The target is a LytTR family transcriptional regulator from Emticicia, possibly a single domain of it.

Target sequence: MKTPIPNVHFPMIESGRIQIRGDRGKIKLPIKNILFLESEINYTIIYTTDGKKYLSAYTLGIYETLLTSKAEFVRTHRDTLVNMNHAETVEMHEDRRGMIKLNTGKQIQVSRRKIRMVIERNNELMRA

Starting nanobody, numbered sequentially along its chain: QVQLVESGGGLVQAGGSLRLSCTASGYTDDVAAEAWYRQAPGKERELVAAIIFGIEKNYADSVKGRFTISRDNTKNTVSLQMDSLKPEDTAVYYCNAFMRINEDGSVTTFWGQGTQVTVSS

Modelled complex:
């Protein structure tokens, strides 16, 4: 296990909300309101449906581990984890890279390695 | 209003050193993270170094062991000590900060105007 950053905890999930490592221990985000998460080296920017963003010292990989079993989150690129419940369309381009258009209009790039899995998850979500 | 002002750029010979400084004004008590980015002509801006929550320091692989990021809390200044400079370090260096604006814990990012670093061979 990597040594954690002093004075921080792993994120907790409780009642559909995730606590972020936002220095102000009282920040709990409804998972349903998380649009996508983006990595910046060792920290994660969490974008919410209301247009705000939050900074977390936990890595994107930690969030991927915690969120993919709780909601329809998919790792679309090395640096991006997307809540597919907010996906409007998923497209595959001729070079097998892809694009997710979110309900907010945001467009998210999908790597060639990930596009087939993303399409499969989107199809599963539409059938549910 | 938050303003970030960089200083310390200039011309230096390869193998030399420079120290960049970035001073923040405004909401200085609510800094969540600070970083240095650089952009060489014709290239995308890239992360060089960051301090997260004033403690965790992160570096791009290309500068590890040569660059050191640090913060002086009494002056609200973040610095980048650049040693063993190489011509490929030539770029405009930008200071970047993530500031908490409101009690909801969300952040807004701010950028400085940039300072030129030129490393001659």

All structures and binding effects described here are computed predictions, not measurements.

Design 1: tyrosine in place of nanobody Asn58 (CDR2) and isoleucine in place of Ser106 (CDR3); predicted classification: affinity-reducing. In the starting design, Asn58 rests against target Ile41, and Ser106 against target Lys52 and Tyr54. Both replacements are bulkier and may crowd these sites, but the variant cannot be placed reliably on the target. The starting design remains the running best.

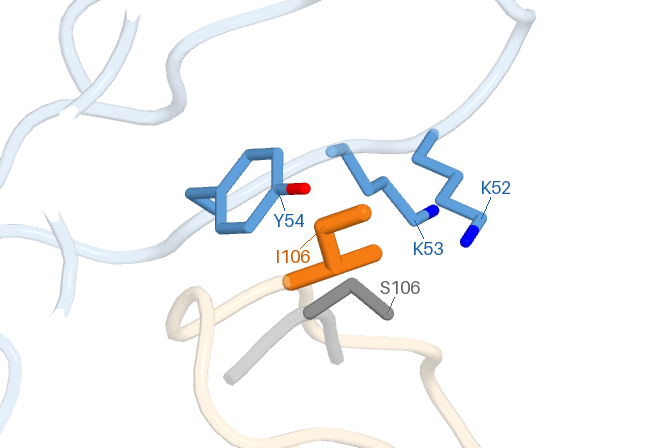
Isoleucine in place of Ser106, laid onto the earlier pose beside target Lys52, Lys53 and Tyr54, with the old side chain gray, the new one orange and target residues blue. Here and below, any dashes link polar atoms that lie close in one sampled model; the discussion ignores those that don't recur across predictions.

With methionine in place of Ile52 (CDR2) and lysine in place of Arg100 (CDR3), predicted binding is impaired. Ile52 lies against target Tyr43, while Arg100 forms a salt bridge with target Asp23 close to the like-charged Arg24. Lysine keeps the positive charge and methionine stays nonpolar, so simple chemistry does not explain the loss, and the new contacts are uncertain.

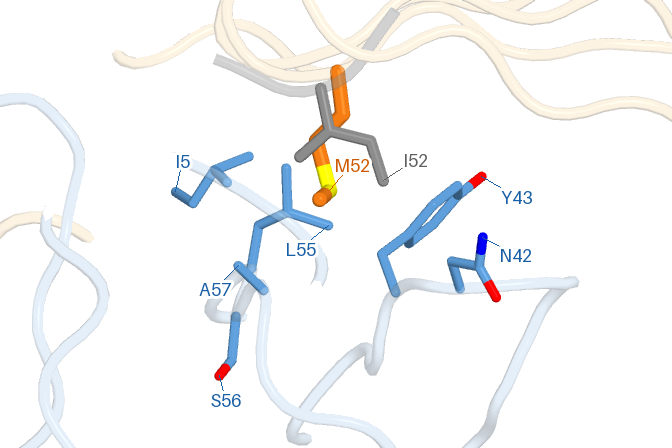
Methionine in place of Ile52, with target Tyr43, Leu55 and Ala57.

One would expect design 3, with leucine in place of Phe98 and arginine in place of Asp104 (both CDR3), to bind more weakly than the running best. Phe98 contacts target Ile45, and Asp104 pairs with target Lys52. No dependable pose emerges, but reversing the charge plausibly turns that attraction into repulsion.

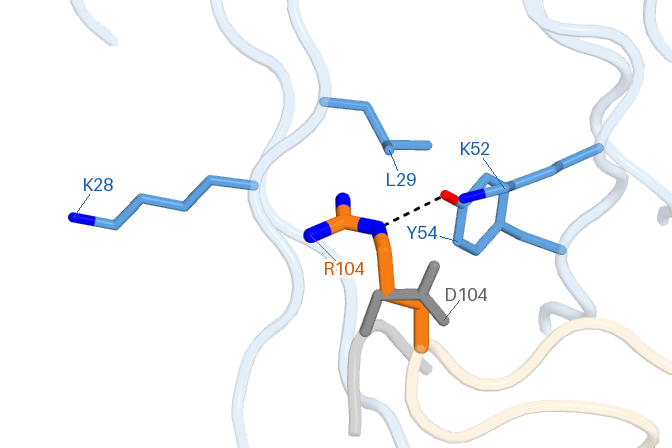
Arginine in place of Asp104, with target Lys28, Lys52 and Tyr54.

Valine in place of Ile52 and glutamine in place of Glu56 (both CDR2) amount to a predicted gain for binding. The shorter valine keeps the contact with target Tyr43. Glu56 has no lasting partner, whereas the neutral glutamine also settles against Tyr43, and nanobody Thr109 now meets target Lys53. The added contacts may explain the gain, though neither edit is tested alone. Both are carried forward as the running best.

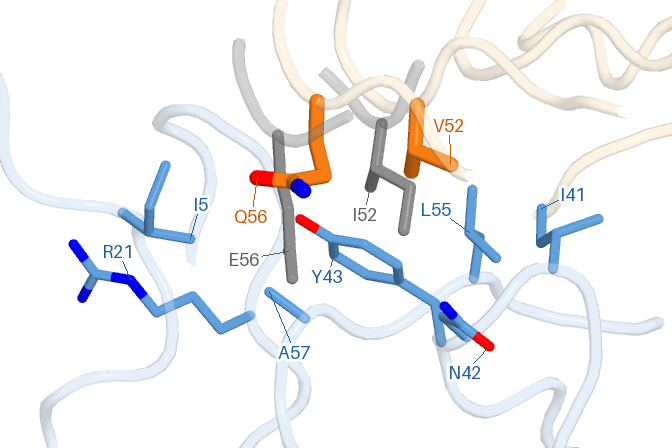
Valine in place of Ile52 and glutamine in place of Glu56, with target Ile41, Tyr43 and Leu55.

Design 5: arginine in place of Ala50 and isoleucine in place of Phe53 (both CDR2); predicted classification: strongly affinity-reducing. Ala50 sits against target Ile41, and the Phe53 ring spans target Gly22, Asp23, Tyr43, Leu55 and Ala57. The variant's placement is unresolved. A long charged side chain may fit poorly beside Ile41, and isoleucine probably covers less surface than the ring.

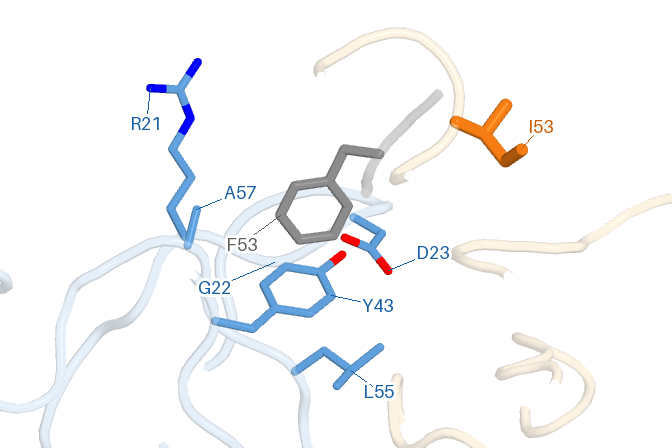
Isoleucine in place of Phe53, with target Gly22, Asp23, Tyr43, Leu55 and Ala57.

With isoleucine in place of Phe98 and asparagine in place of Asp104, predicted binding is greatly impaired. In the running best, Phe98 touches target Ile41 and Ile45, and Asp104 bridges to target Lys52. Asparagine keeps the shape of aspartate without its charge, which suggests that the salt bridge matters. However, the pose is unreliable and the branched isoleucine may also contribute.

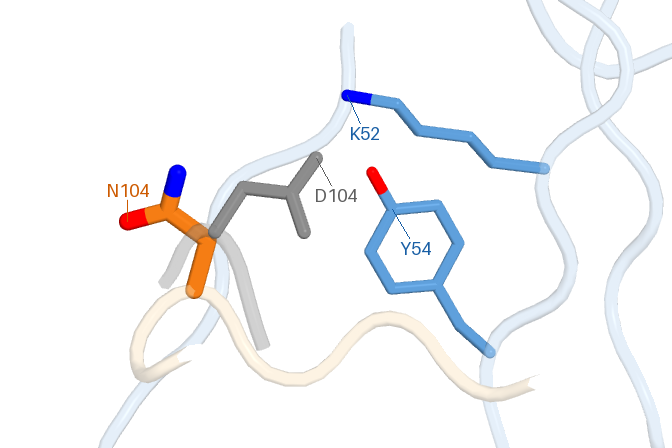
Asparagine in place of Asp104, with target Lys52 and Tyr54.

Design 7, with threonine in place of Ala32 (CDR1) and serine in place of Gly105 (CDR3), is expected to bind far more weakly than the running best. Ala32 only grazes target Leu55, as Gly105 does target Ile27 and Tyr54. These light contacts do not explain the result, and the variant has no trustworthy pose. The loop may need the backbone freedom of glycine.

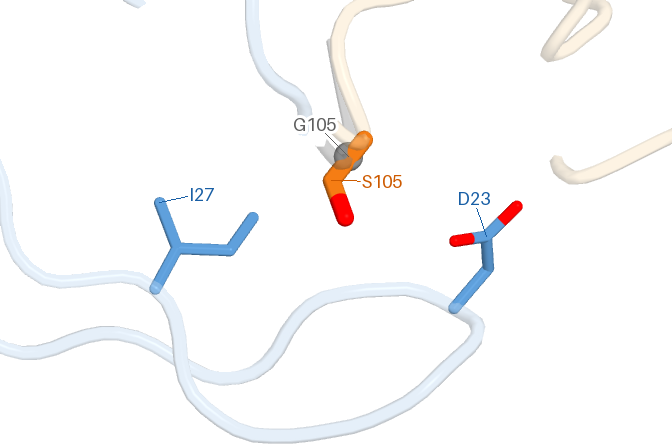
Serine in place of Gly105, with target Asp23 and Ile27.

Leucine in place of Ala32 and alanine in place of Val52 make little difference to predicted binding. Leucine reaches target Leu55 more fully, and alanine still touches target Tyr43. Nanobody Ala33, Phe53 and Phe98 gain contacts with target Tyr43, Ser56 and Leu55, respectively, while Phe53 leaves target Gly22 and Asp23 and Thr109 leaves target Lys53. Gains and losses appear to cancel, and neither edit is kept.

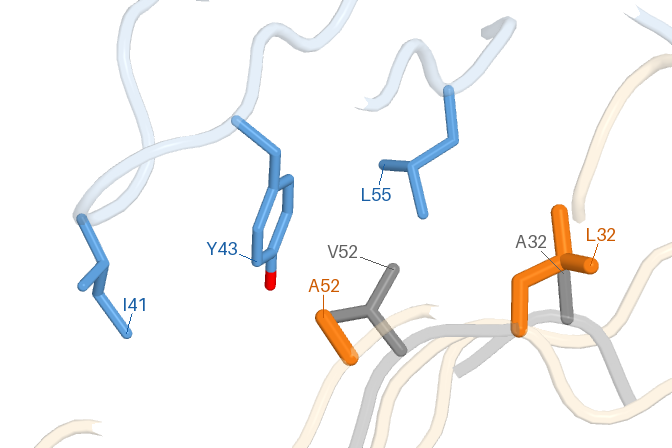
Alanine in place of Val52 and leucine in place of Ala32, with target Ile41, Tyr43 and Leu55.

Design 9: tyrosine in place of Asp104 and alanine in place of Val107 (CDR3); predicted classification: strongly affinity-reducing. Tyrosine cannot reproduce the salt bridge to target Lys52. Val107 both lies against target Lys53 and shares a backbone hydrogen bond with it. Alanine could keep that bond but offers less nonpolar surface. With no firm pose, either loss could be responsible.

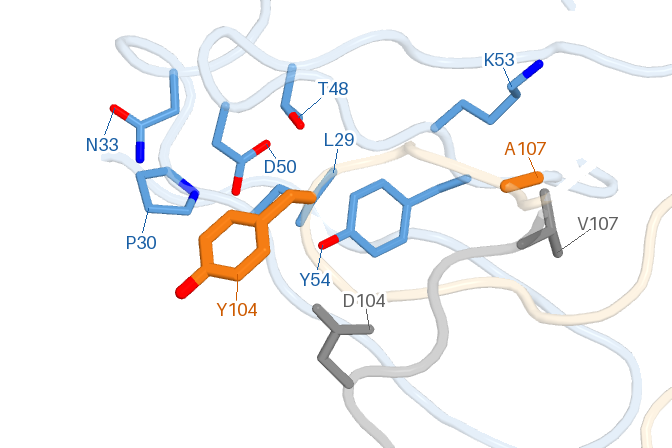
Tyrosine in place of Asp104 and alanine in place of Val107, laid onto the earlier pose with target Asp50, Lys53 and Tyr54.

With phenylalanine in place of Ala50 and threonine in place of Ser106, predicted binding is greatly impaired. The original small residues sit against target Ile41 and against target Lys52 and Tyr54, respectively. Both positions now fare poorly on a second enlargement, which suggests limited room, although the model cannot position the variant with confidence.

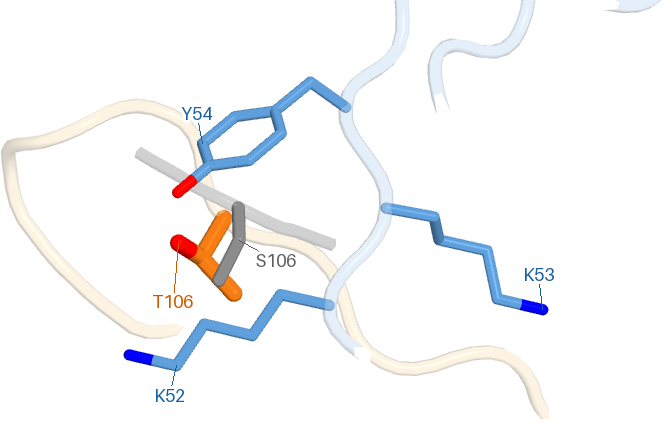
Threonine in place of Ser106, laid onto the earlier pose with target Lys52, Lys53 and Tyr54.

One would expect design 11, with methionine in place of Phe98 and phenylalanine in place of Arg100, to bind far more tightly than the running best. Methionine keeps the contact with target Ile45 but not Ile41. Phe100 trades the salt bridge to target Asp23 for close contact with Gly22 and Asp23. Nanobody Phe53 shifts from those residues to target Arg21, framework Leu47 gains target Tyr43, and Thr109 loses its close fit against target Lys53. A flat ring may suit the exposed backbone at Gly22, and flexible methionine may let the interface settle. Both edits enter the running best.

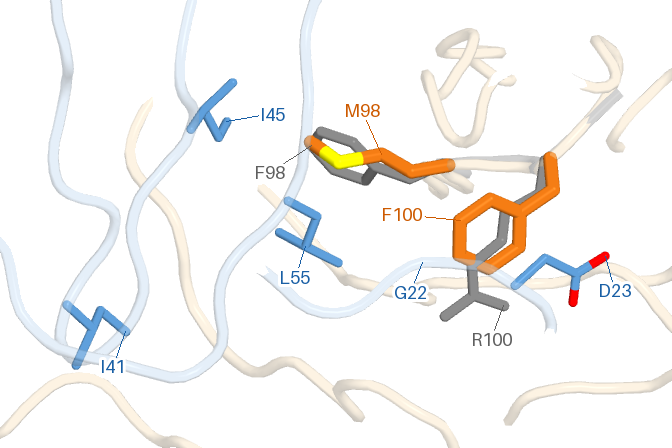
Methionine in place of Phe98 and phenylalanine in place of Arg100, with target Gly22, Asp23, Ile41 and Ile45.

Valine in place of Tyr59 (CDR2) and tyrosine in place of Val107 amount to a large predicted loss for binding. Tyr59 only brushes target Ile41, whereas Val107 holds the backbone hydrogen bond to target Lys53 and contacts Lys53 and Tyr54. The variant's pose is unclear, but a large ring might push the paired backbones apart.

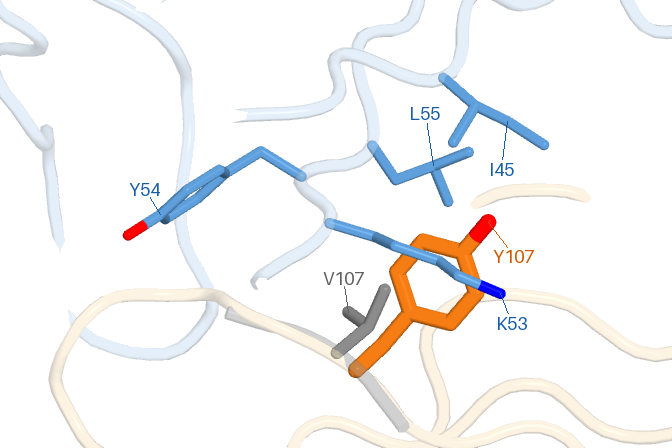
Tyrosine in place of Val107, with target Ile45, Lys53 and Tyr54.

Design 13: tyrosine in place of Phe53 and arginine in place of Thr109 (CDR3); predicted classification: affinity-reducing. Phe53 lies against target Arg21, Leu55 and Ala57, while tyrosine hydrogen-bonds to the backbone of Arg21 and Leu55 and touches Gly22 and Leu55. Arg109 exchanges a hydrogen bond to target Lys53 for a salt bridge to target Glu40. Nanobody Asp30 and Asn58 gain target Arg24 and Asn42, respectively, but Leu47 loses target Tyr43 and Phe100 loses Gly22. The new polar bonds may not repay the cost of shedding water and disturbing the fit.

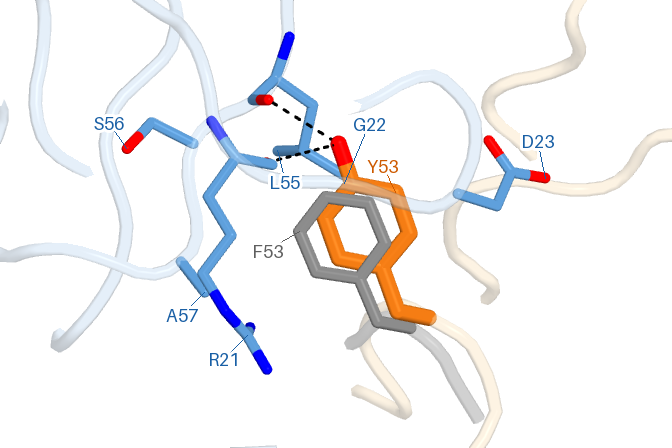
Tyrosine in place of Phe53, with target Arg21, Gly22, Leu55 and Ala57.

With leucine in place of Ile55 (CDR2) and arginine in place of Ser106, predicted binding is greatly impaired. Nanobody Ile55 has no persistent target contact, whereas Ser106 nestles against target Lys52 and Tyr54. No reliable pose results, but arginine would bring both bulk and like charge next to Lys52.

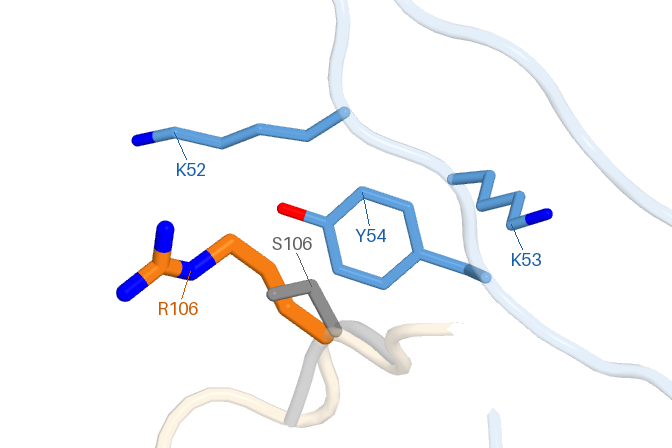
Arginine in place of Ser106, with target Lys52, Lys53 and Tyr54.

Design 15, with serine in place of Asp30 (CDR1) and valine in place of Ile55, is expected to bind more tightly than the running best. Asp30 sits near the like-charged target Asp23, and serine replaces that repulsion with a hydrogen bond. Valine, like isoleucine, makes no consistent contact, so serine is the likelier cause, though it is not isolated. Both edits are carried forward.

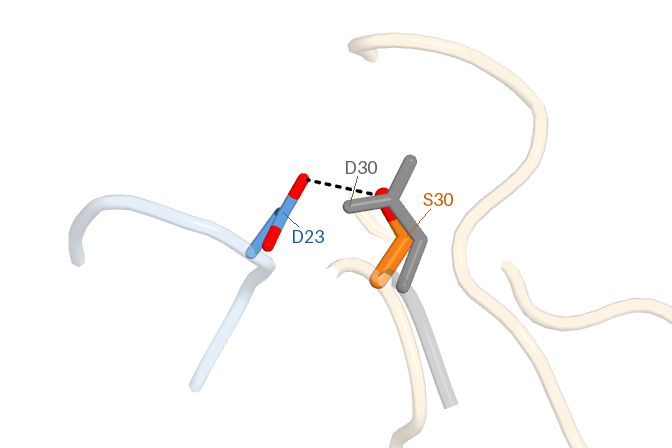
Serine in place of Asp30, with target Asp23.

Proline in place of Ala32 and isoleucine in place of Phe100 amount to a large predicted loss for binding. Proline contacts target Leu55 more fully, but isoleucine touches only target Asp23, giving up Gly22. Nanobody Ala50, Val52 and Phe53 also lose target Tyr43, Leu55 and Arg21, respectively. Isoleucine may be a poor substitute for the flat ring, or proline may distort CDR1.

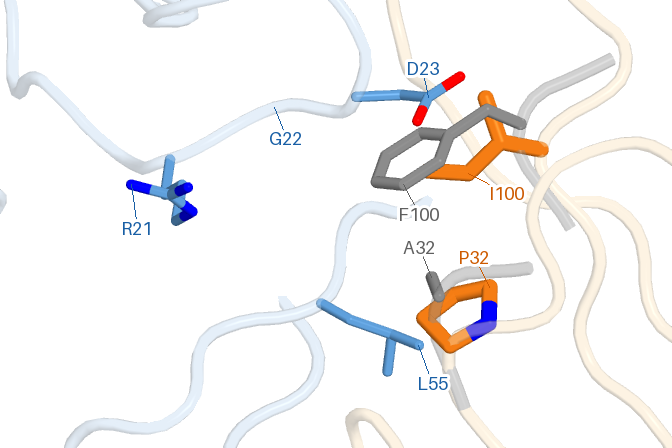
Isoleucine in place of Phe100 and proline in place of Ala32, with target Arg21, Gly22, Asp23 and Leu55.

Design 17: aspartate in place of Val52 and tryptophan in place of Glu103 (CDR3); predicted classification: strongly affinity-reducing. Aspartate keeps target Tyr43 but loses Leu55, and tryptophan only skims target Arg24, with which Glu103 forms a salt bridge. Nanobody Ala33 and Met98 gain Tyr43, and Tyr37 gains a hydrogen bond to target Glu40. However, Ser30, Ala50 and Val107 lose target Asp23, Tyr43 and Tyr54, respectively. Placing a charge on a nonpolar patch and breaking a salt bridge are both plausible costs.

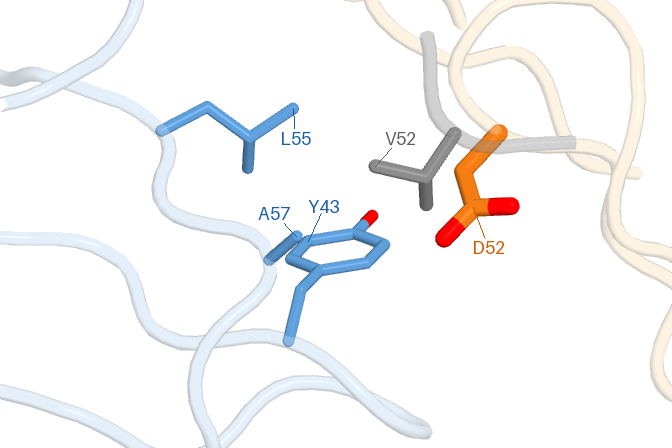
Aspartate in place of Val52, with target Tyr43, Leu55 and Ala57.

The overall best is design 15, which carries Ser30, Val52, Val55, Gln56, Met98 and Phe100. It has a confidently modelled interface and is predicted to bind far better than the starting nanobody.

Final sequence: QVQLVESGGGLVQAGGSLRLSCTASGYTDSVAAEAWYRQAPGKERELVAAIVFGVQKNYADSVKGRFTISRDNTKNTVSLQMDSLKPEDTAVYYCNAMMFINEDGSVTTFWGQGTQVTVSS

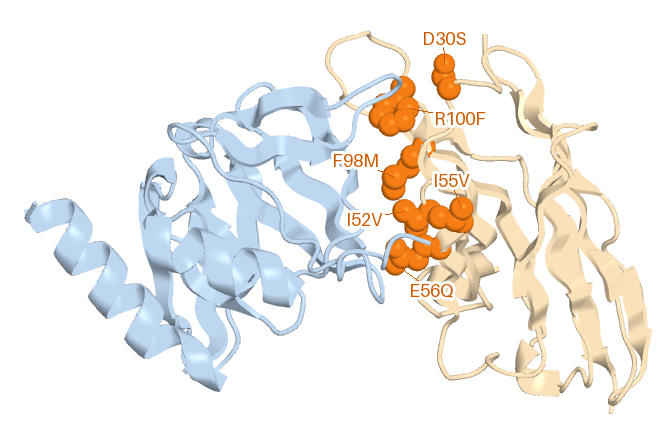
The final complex, with the target pale blue, the nanobody pale orange and side chains that differ from the start as orange spheres.

Because edits come in pairs, the preferences at single positions remain inferences. The predictions favor nonpolar cover for target Ile41, Tyr43, Ile45 and Leu55, supplied by nanobody Leu47, a small Ala50, a compact Val52, an aromatic Phe53 and a flexible Met98. At the target's Gly22 to Arg24 loop, they favor a flat ring at nanobody position 100, a neutral hydrogen-bond donor at 30 and an acid at 103. Along target Lys52 to Tyr54, they favor an acid at nanobody position 104, a small serine at 106, valine at 107 with its backbone hydrogen bond, and a hydrogen-bonding threonine at 109. They disfavor added bulk at 50, 106 or 107, charge on the nonpolar patch, loss of the acid facing Lys52, and new polar bonds that come at the expense of an existing close fit.